Designing an antibody Fv against Q0ATU2

A lysine on one helix of the target, the protein with UniProt accession Q0ATU2, stands out at this site: the starting antibody surrounds it with tyrosines and pairs its charge with a glutamate. All structures and binding outcomes here are computational predictions, and none comes from an assay.

The target sequence is: MLDKKARIRTSREYRNVFEKGKRLSGRFLIIYYVENALDNNRFGFITNKKIGMAVIRNRIKRQLRAIVREYQGQVKNKHDIVLVARAGIGKSSFEGMEKDYIAIMKKAGLFARNANKID

The starting Fv is: VH: EVQLVESGGGLVQPGGSLRLSCAASGFTVSDNYMNWVRQAPGKGLEWVSIIYRRGSTDYASWAKGRFTISRDNSKNTLYLQMNSLRAEDTAVYYCAREYGSWEYYFDYWGQGTLVTVSS VL: AYDMTQSPSTLSASVGDRVTITCQASQSIDSWLAWYQQKPGKAPKLLIHKASSLESGVPSRFKGSGSGTEFTLTISSLQPDDFATYYCQQYDSYSDEAYTFGGGTKVEIK

Predicted starting complex, target first:
Amino acid sequence: MLDKKARIRTSREYRNVFEKGKRLSGRFLIIYYVENALDNNRFGFITNKKIGMAVIRNRIKRQLRAIVREYQGQVKNKHDIVLVARAGIGKSSFEGMEKDYIAIMKKAGLFARNANKID
Amino acid sequence: EVQLVESGGGLVQPGGSLRLSCAASGFTVSDNYMNWVRQAPGKGLEWVSIIYRRGSTDYASWAKGRFTISRDNSKNTLYLQMNSLRAEDTAVYYCAREYGSWEYYFDYWGQGTLVTVSS
Amino acid sequence: AYDMTQSPSTLSASVGDRVTITCQASQSIDSWLAWYQQKPGKAPKLLIHKASSLESGVPSRFKGSGSGTEFTLTISSLQPDDFATYYCQQYDSYSDEAYTFGGGTKVEIK
């Protein structure tokens, strides 16, 4: 789904975001984000067992990856961003998750000025 | 000029059903997040339901399973189907347009339609 | 759901008075708060978003302020057109309910 360069891959990379990054909570998502030393963004996704069985967690991960891919060209570069699914996310529609992502990213100041899809 | 006009309210017995309509003009319903908000007599405002741009829906927890939001894009009209009505559902029901793609406040409201649930 | 507490519930004032309405959130909502005006038999009308940003066409006598948990709507010189009920609404994405309104403040003629 996302290009290999756009993925947070190692535990060390995740810990760096959690320890050094800013945290902002939405209705269904929490984001952690920090500037990186790269020319590009990287994204990570976390679903814990409180969300449900593996099938449900995998569905939610796929939905979140699809949302991130849709808007990734509008995200300011040089950030590592981890999306953490909250326990209630399974009750949301896909468009509810998408709206929450847009809201939290705008509040974090992570969208570029020319983001037509988000006003 | 943006305009929203609700209709379909009236007197209904407990356990009954009603379908509310909201005719929109001056904008396209399917390009916007459209909401129902209610106001019990002498009380404040309470969110009921949203329909997203691509047709997904979400509900307040107390409305889920009893109320259904929908729309007819060819008529530029929003609907609320209300089933298993109770006395506490007595209210003026407003349709409202949500501002933008990431905000959760309402820039335009209809005049409302009164639903009275009484024996 | 967030609890939004408005005070006072009713306020009597004369034309020309300075009126202040308070809205308190049970948890910090940063500046994600809107104010609405509702006249009897009419729909709510948006006045202010993001705590202090005045909507186009709203008179400059209306001023919103605050952040965190306490917010105020001030009318610097009350006009006859301003006798109405005023509602705050949080739109912080922390809430289990996306849209939580205050109980309202009715501004009546003295």

Numbering is sequential along each chain, with no antibody scheme applied. The lysine is target K99, held by heavy-chain Y33, Y52, Y104 and E98. Each candidate is made from the template, the best design so far, and compared with it.

Consider heavy-chain S101→G with light-chain D96→G. Does the pair raise, lower, or preserve binding? It is predicted to preserve it, and the template stays. The backbone hydrogen bonds from these positions to target D119 and R27, respectively, disappear, which suggests that they contribute little here.

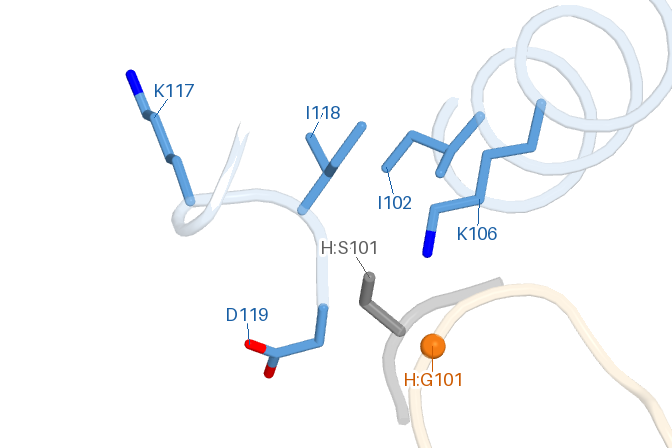
Heavy-chain S101→G near target K117, I118 and D119, with the old side chain gray, the new one orange and target residues blue. Only one of the repeated predictions is pictured each time, with dashes for its possible hydrogen bonds; some don't hold up in repeat predictions, and the text doesn't count them.

Does light-chain A98→Q weaken the interaction? No, the modelled interaction is essentially unaffected. The longer glutamine rests against target R27, which alanine only grazes, but heavy-chain W102 loses contact with target I102. Gains and losses may cancel, and the mutation is not kept.

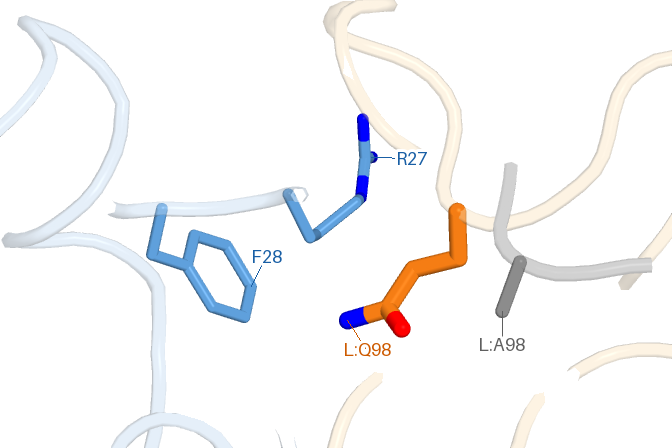
Light-chain A98→Q beside target R27 and F28.

Does light-chain Y94→W with D96→G improve binding, or is it a liability? It improves predicted binding, and this candidate becomes the template. The contacts do not explain why: both rings only skim the target around G26 and R86, and the binder's CDR-L3 loop gives up backbone hydrogen bonds to target R27. Neither mutation is tested alone.

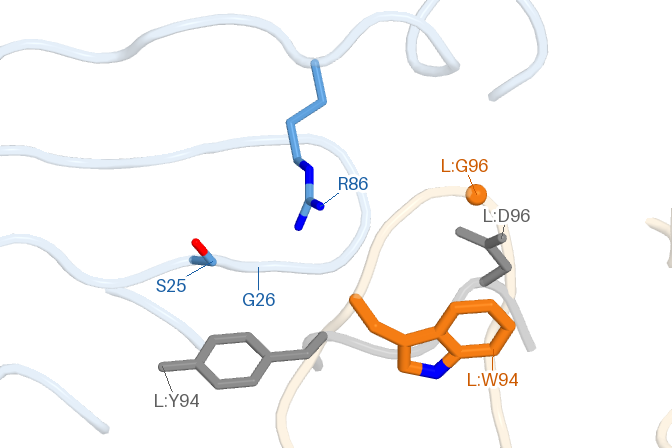
Light-chain Y94→W and D96→G with target S25, G26 and R86.

Is binding preserved with light-chain K50→A and W94→Y? No, it is predicted to fall sharply, and the template stands. No reliable bound structure emerges to inspect. In the template, light-chain K50 has no lasting target contact and W94 only faint ones, so the cause remains open.

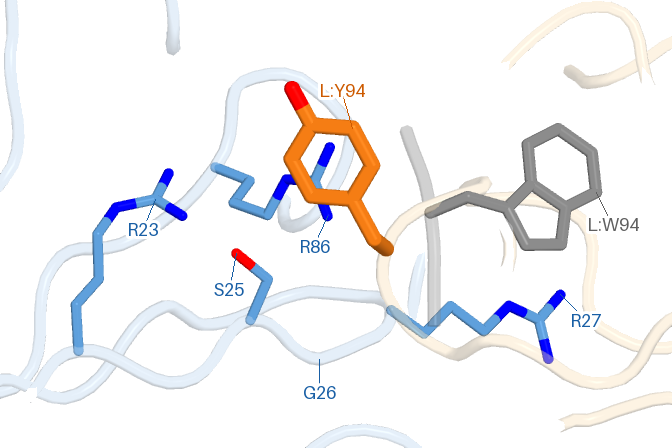
Light-chain W94→Y with target R23, S25, G26, R27 and R86.

Consider light-chain S95→T. Does it raise, lower, or preserve binding? It lowers computed binding, so serine stays. A glancing contact with target R86 vanishes, and contacts rearrange in both binder chains. Threonine branches close to the backbone, so it may favor a less suitable shape for CDR-L3.

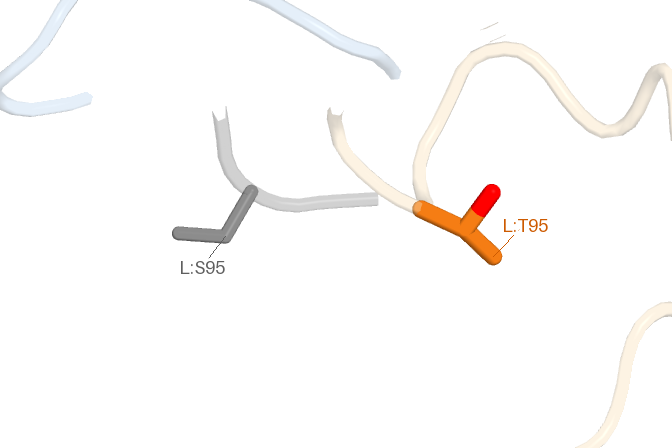
Light-chain S95→T, with the old binder laid onto the new pose and no target residue close enough to draw.

Does heavy-chain I50→V with light-chain W94→Y weaken the interaction? Yes, the predicted interaction weakens, and both are dropped. Neither residue at heavy-chain 50 steadily touches the target, while the tyrosine actually gains packing against target S25, so the contacts offer no clear reason. Both candidates that remove light-chain W94 fare worse, hinting that it matters, though each carries a second mutation.

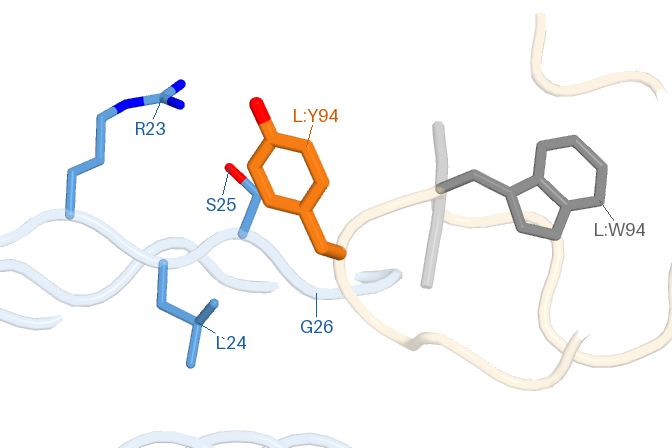
Light-chain W94→Y near target R23, L24, S25 and G26, with the old binder laid onto the new pose.

Does heavy-chain D58→E improve binding, or is it a liability? It improves modelled binding and joins the template. The aspartate, in CDR-H2, hydrogen-bonds to the backbone and side chain of target S93. Glutamate keeps those bonds, adds a salt bridge to target R27 and lies against target F28. The charge is unchanged, so the likely benefit is the reach of one extra methylene.

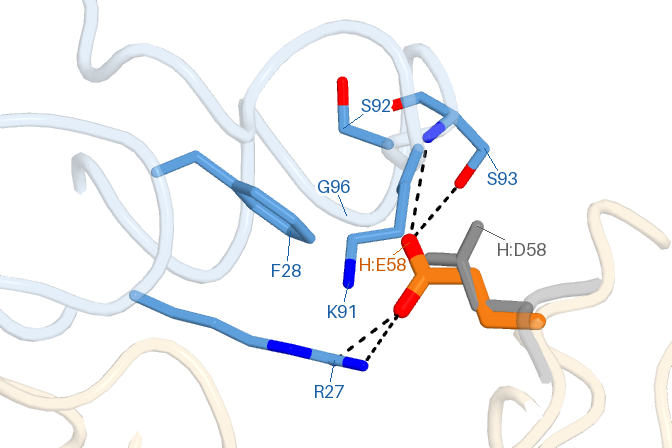
Heavy-chain D58→E with target R27, F28 and S93.

Is binding preserved with heavy-chain S101→E and light-chain S93→D? No, predicted binding is greatly reduced, and neither is kept. In the template, the heavy-chain serine hydrogen-bonds to target D119, and the light-chain serine sits against target G26 and R27. A glutamate might repel target D119, but the candidate cannot be placed on the target with confidence, so this is conjecture.

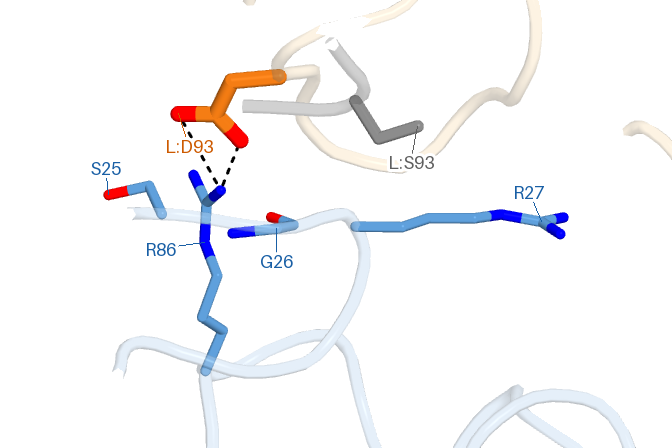
Light-chain S93→D with target S25, G26, R27 and R86.

Consider light-chain K50→D, Y91→W and S93→E. Do they raise, lower, or preserve binding? They raise predicted binding greatly, giving a new template with a shifted pose. Light-chain D50 forms a salt bridge with target K107, where the like-charged lysine makes no steady contact. Light-chain W91 trades a backbone hydrogen bond to target K107 for packing across target G26, R27 and R86. Light-chain E93 leaves target G26 and R27 to pair with R86 and hydrogen-bond to the backbone of A87 and G88.

The shift has costs: heavy-chain E58 loses its bonds to target S93, and heavy-chain R54 its salt bridge to target E95. Matching acids to basic target residues and adding a broad ring plausibly outweighs these losses, though no single mutation can claim the gain.

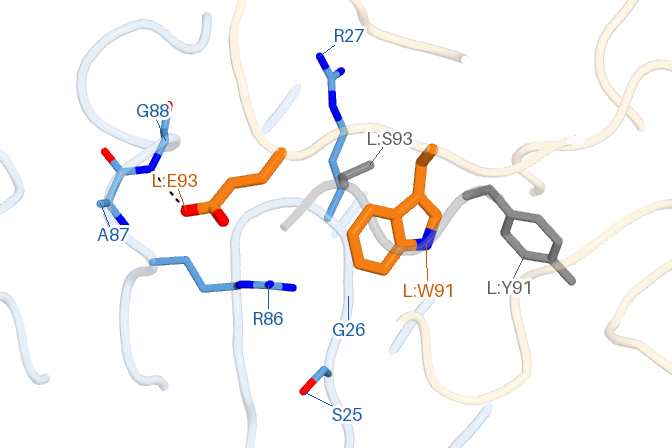
Light-chain S93→E and Y91→W with target G26, R27, R86, A87 and G88, the old binder laid onto the new pose.

Does heavy-chain S101→E with light-chain E93→D weaken the interaction? Yes, the computed interaction weakens, so the template holds. Heavy-chain E101 now lies against target D119, acid beside acid. Light-chain D93 keeps the salt bridge to target R86 but loses the bonds to A87 and G88, probably because it is shorter. Either change could be responsible.

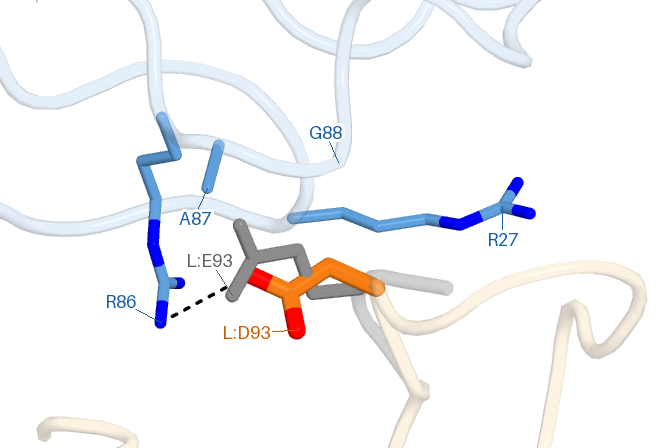
Light-chain E93→D with target R27, R86, A87 and G88.

Does light-chain S31→W improve binding, or is it a liability? Neither: it is predicted to be neutral and is left out. This CDR-L1 position exchanges a hydrogen bond to target K107 for packing against target L24 and K107, apparently an even trade.

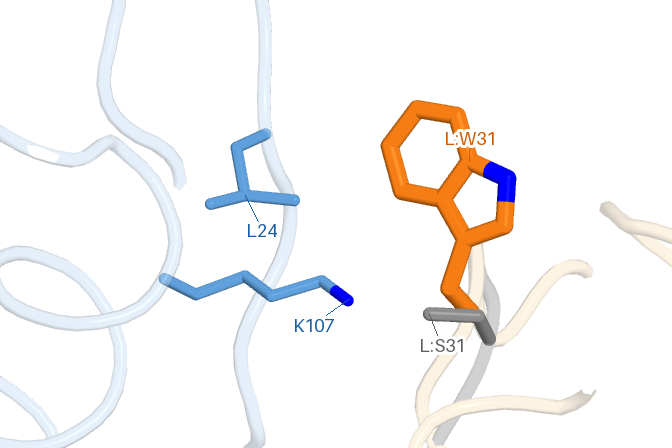
Light-chain S31→W beside target L24 and K107.

Is binding preserved in the light-chain A98→P candidate? No, it is reduced in the prediction, and alanine remains. Both residues merely brush target R27, but elsewhere heavy-chain E58 loses its salt bridge to that arginine and light-chain Y2 its hydrogen bond to target R86. Proline's rigid backbone may disturb the fit more than the newly formed contacts can repay.

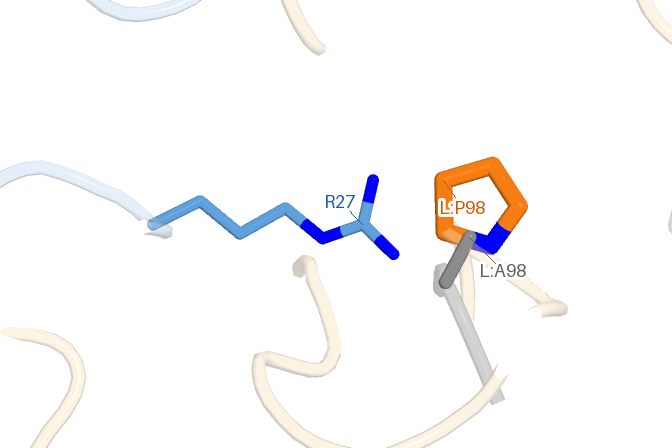
Light-chain A98→P beside target R27.

Consider heavy-chain E103→W. Does it raise, lower, or preserve binding? It preserves modelled binding, and the template is unchanged. This CDR-H3 glutamate hardly reaches target K99, whereas tryptophan settles against target K99 and I102. The added contact brings no evident benefit.

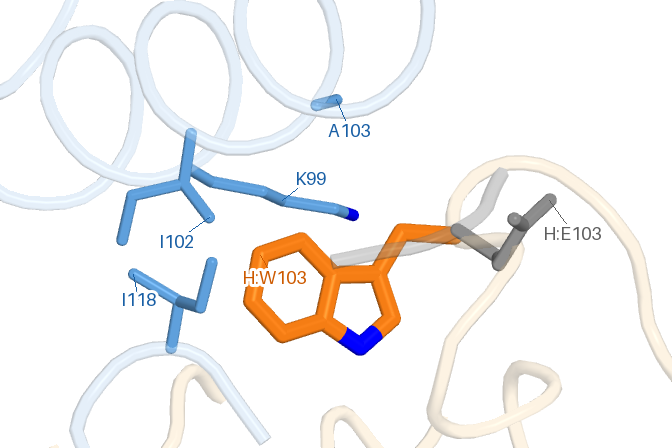
Heavy-chain E103→W with target K99, I102, A103 and I118.

Do heavy-chain S61→D, S101→D and E103→W together weaken the interaction? No, the predicted interaction is about the same, and none is adopted. Heavy-chain D61, in the framework, has no steady target contact, like the serine it replaces. Heavy-chain D101 gains a hydrogen bond to target N114, and the tryptophan covers target K99, I102 and N116. An acid at heavy-chain 101 thus seems tolerable in this setting.

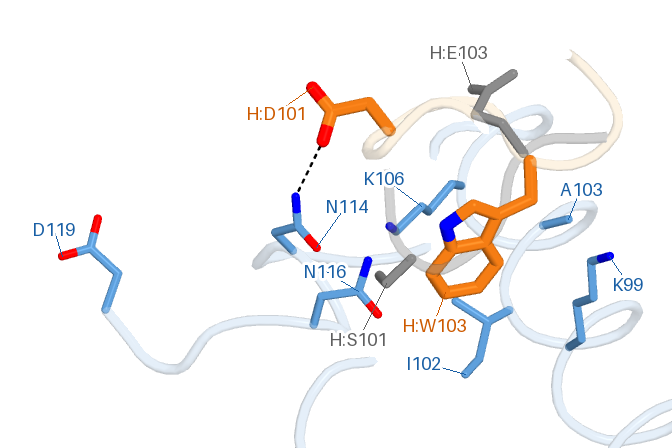
Heavy-chain E103→W and S101→D with target K99, I102, N114 and N116.

The best design overall carries heavy-chain D58→E and light-chain K50→D, Y91→W, S93→E, Y94→W and D96→G. It is predicted to bind far better than the start, with a confidently modelled interface.

Its sequence is: VH: EVQLVESGGGLVQPGGSLRLSCAASGFTVSDNYMNWVRQAPGKGLEWVSIIYRRGSTEYASWAKGRFTISRDNSKNTLYLQMNSLRAEDTAVYYCAREYGSWEYYFDYWGQGTLVTVSS VL: AYDMTQSPSTLSASVGDRVTITCQASQSIDSWLAWYQQKPGKAPKLLIHDASSLESGVPSRFKGSGSGTEFTLTISSLQPDDFATYYCQQWDEWSGEAYTFGGGTKVEIK

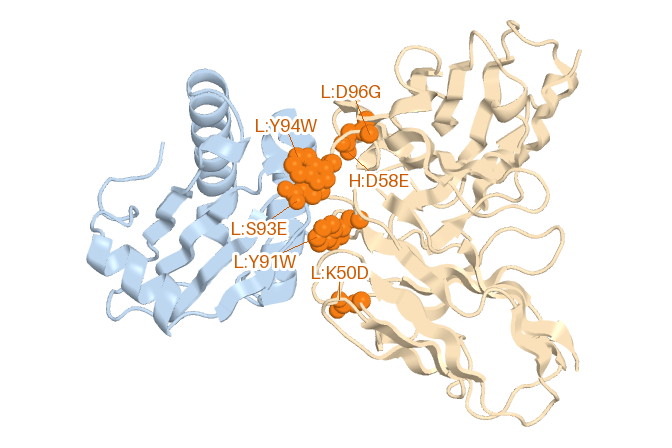
The whole final complex, with the target pale blue, the binder pale orange and side chains that differ from the start as orange spheres.

What does this target want from a binder? The predictions favor designs that retain the heavy-chain core, which no candidate alters: tyrosines and E98 around target K99, and R54, G55 and S56 holding target E95. Around that core they favor acids that reach basic residues, with heavy-chain E58 at target R27, light-chain D50 at target K107 and light-chain E93 at target R86. They also favor the combination that includes tryptophans at light-chain 91 and 94, spread over target G26, R27 and R86 to G88.

They disfavor threonine at light-chain 95, proline at light-chain 98, the tested pairs that remove light-chain W94, and heavy-chain E101 combined with light-chain D93. Extra aromatic bulk at light-chain 31 or heavy-chain 103 is tolerated but brings no predicted gain.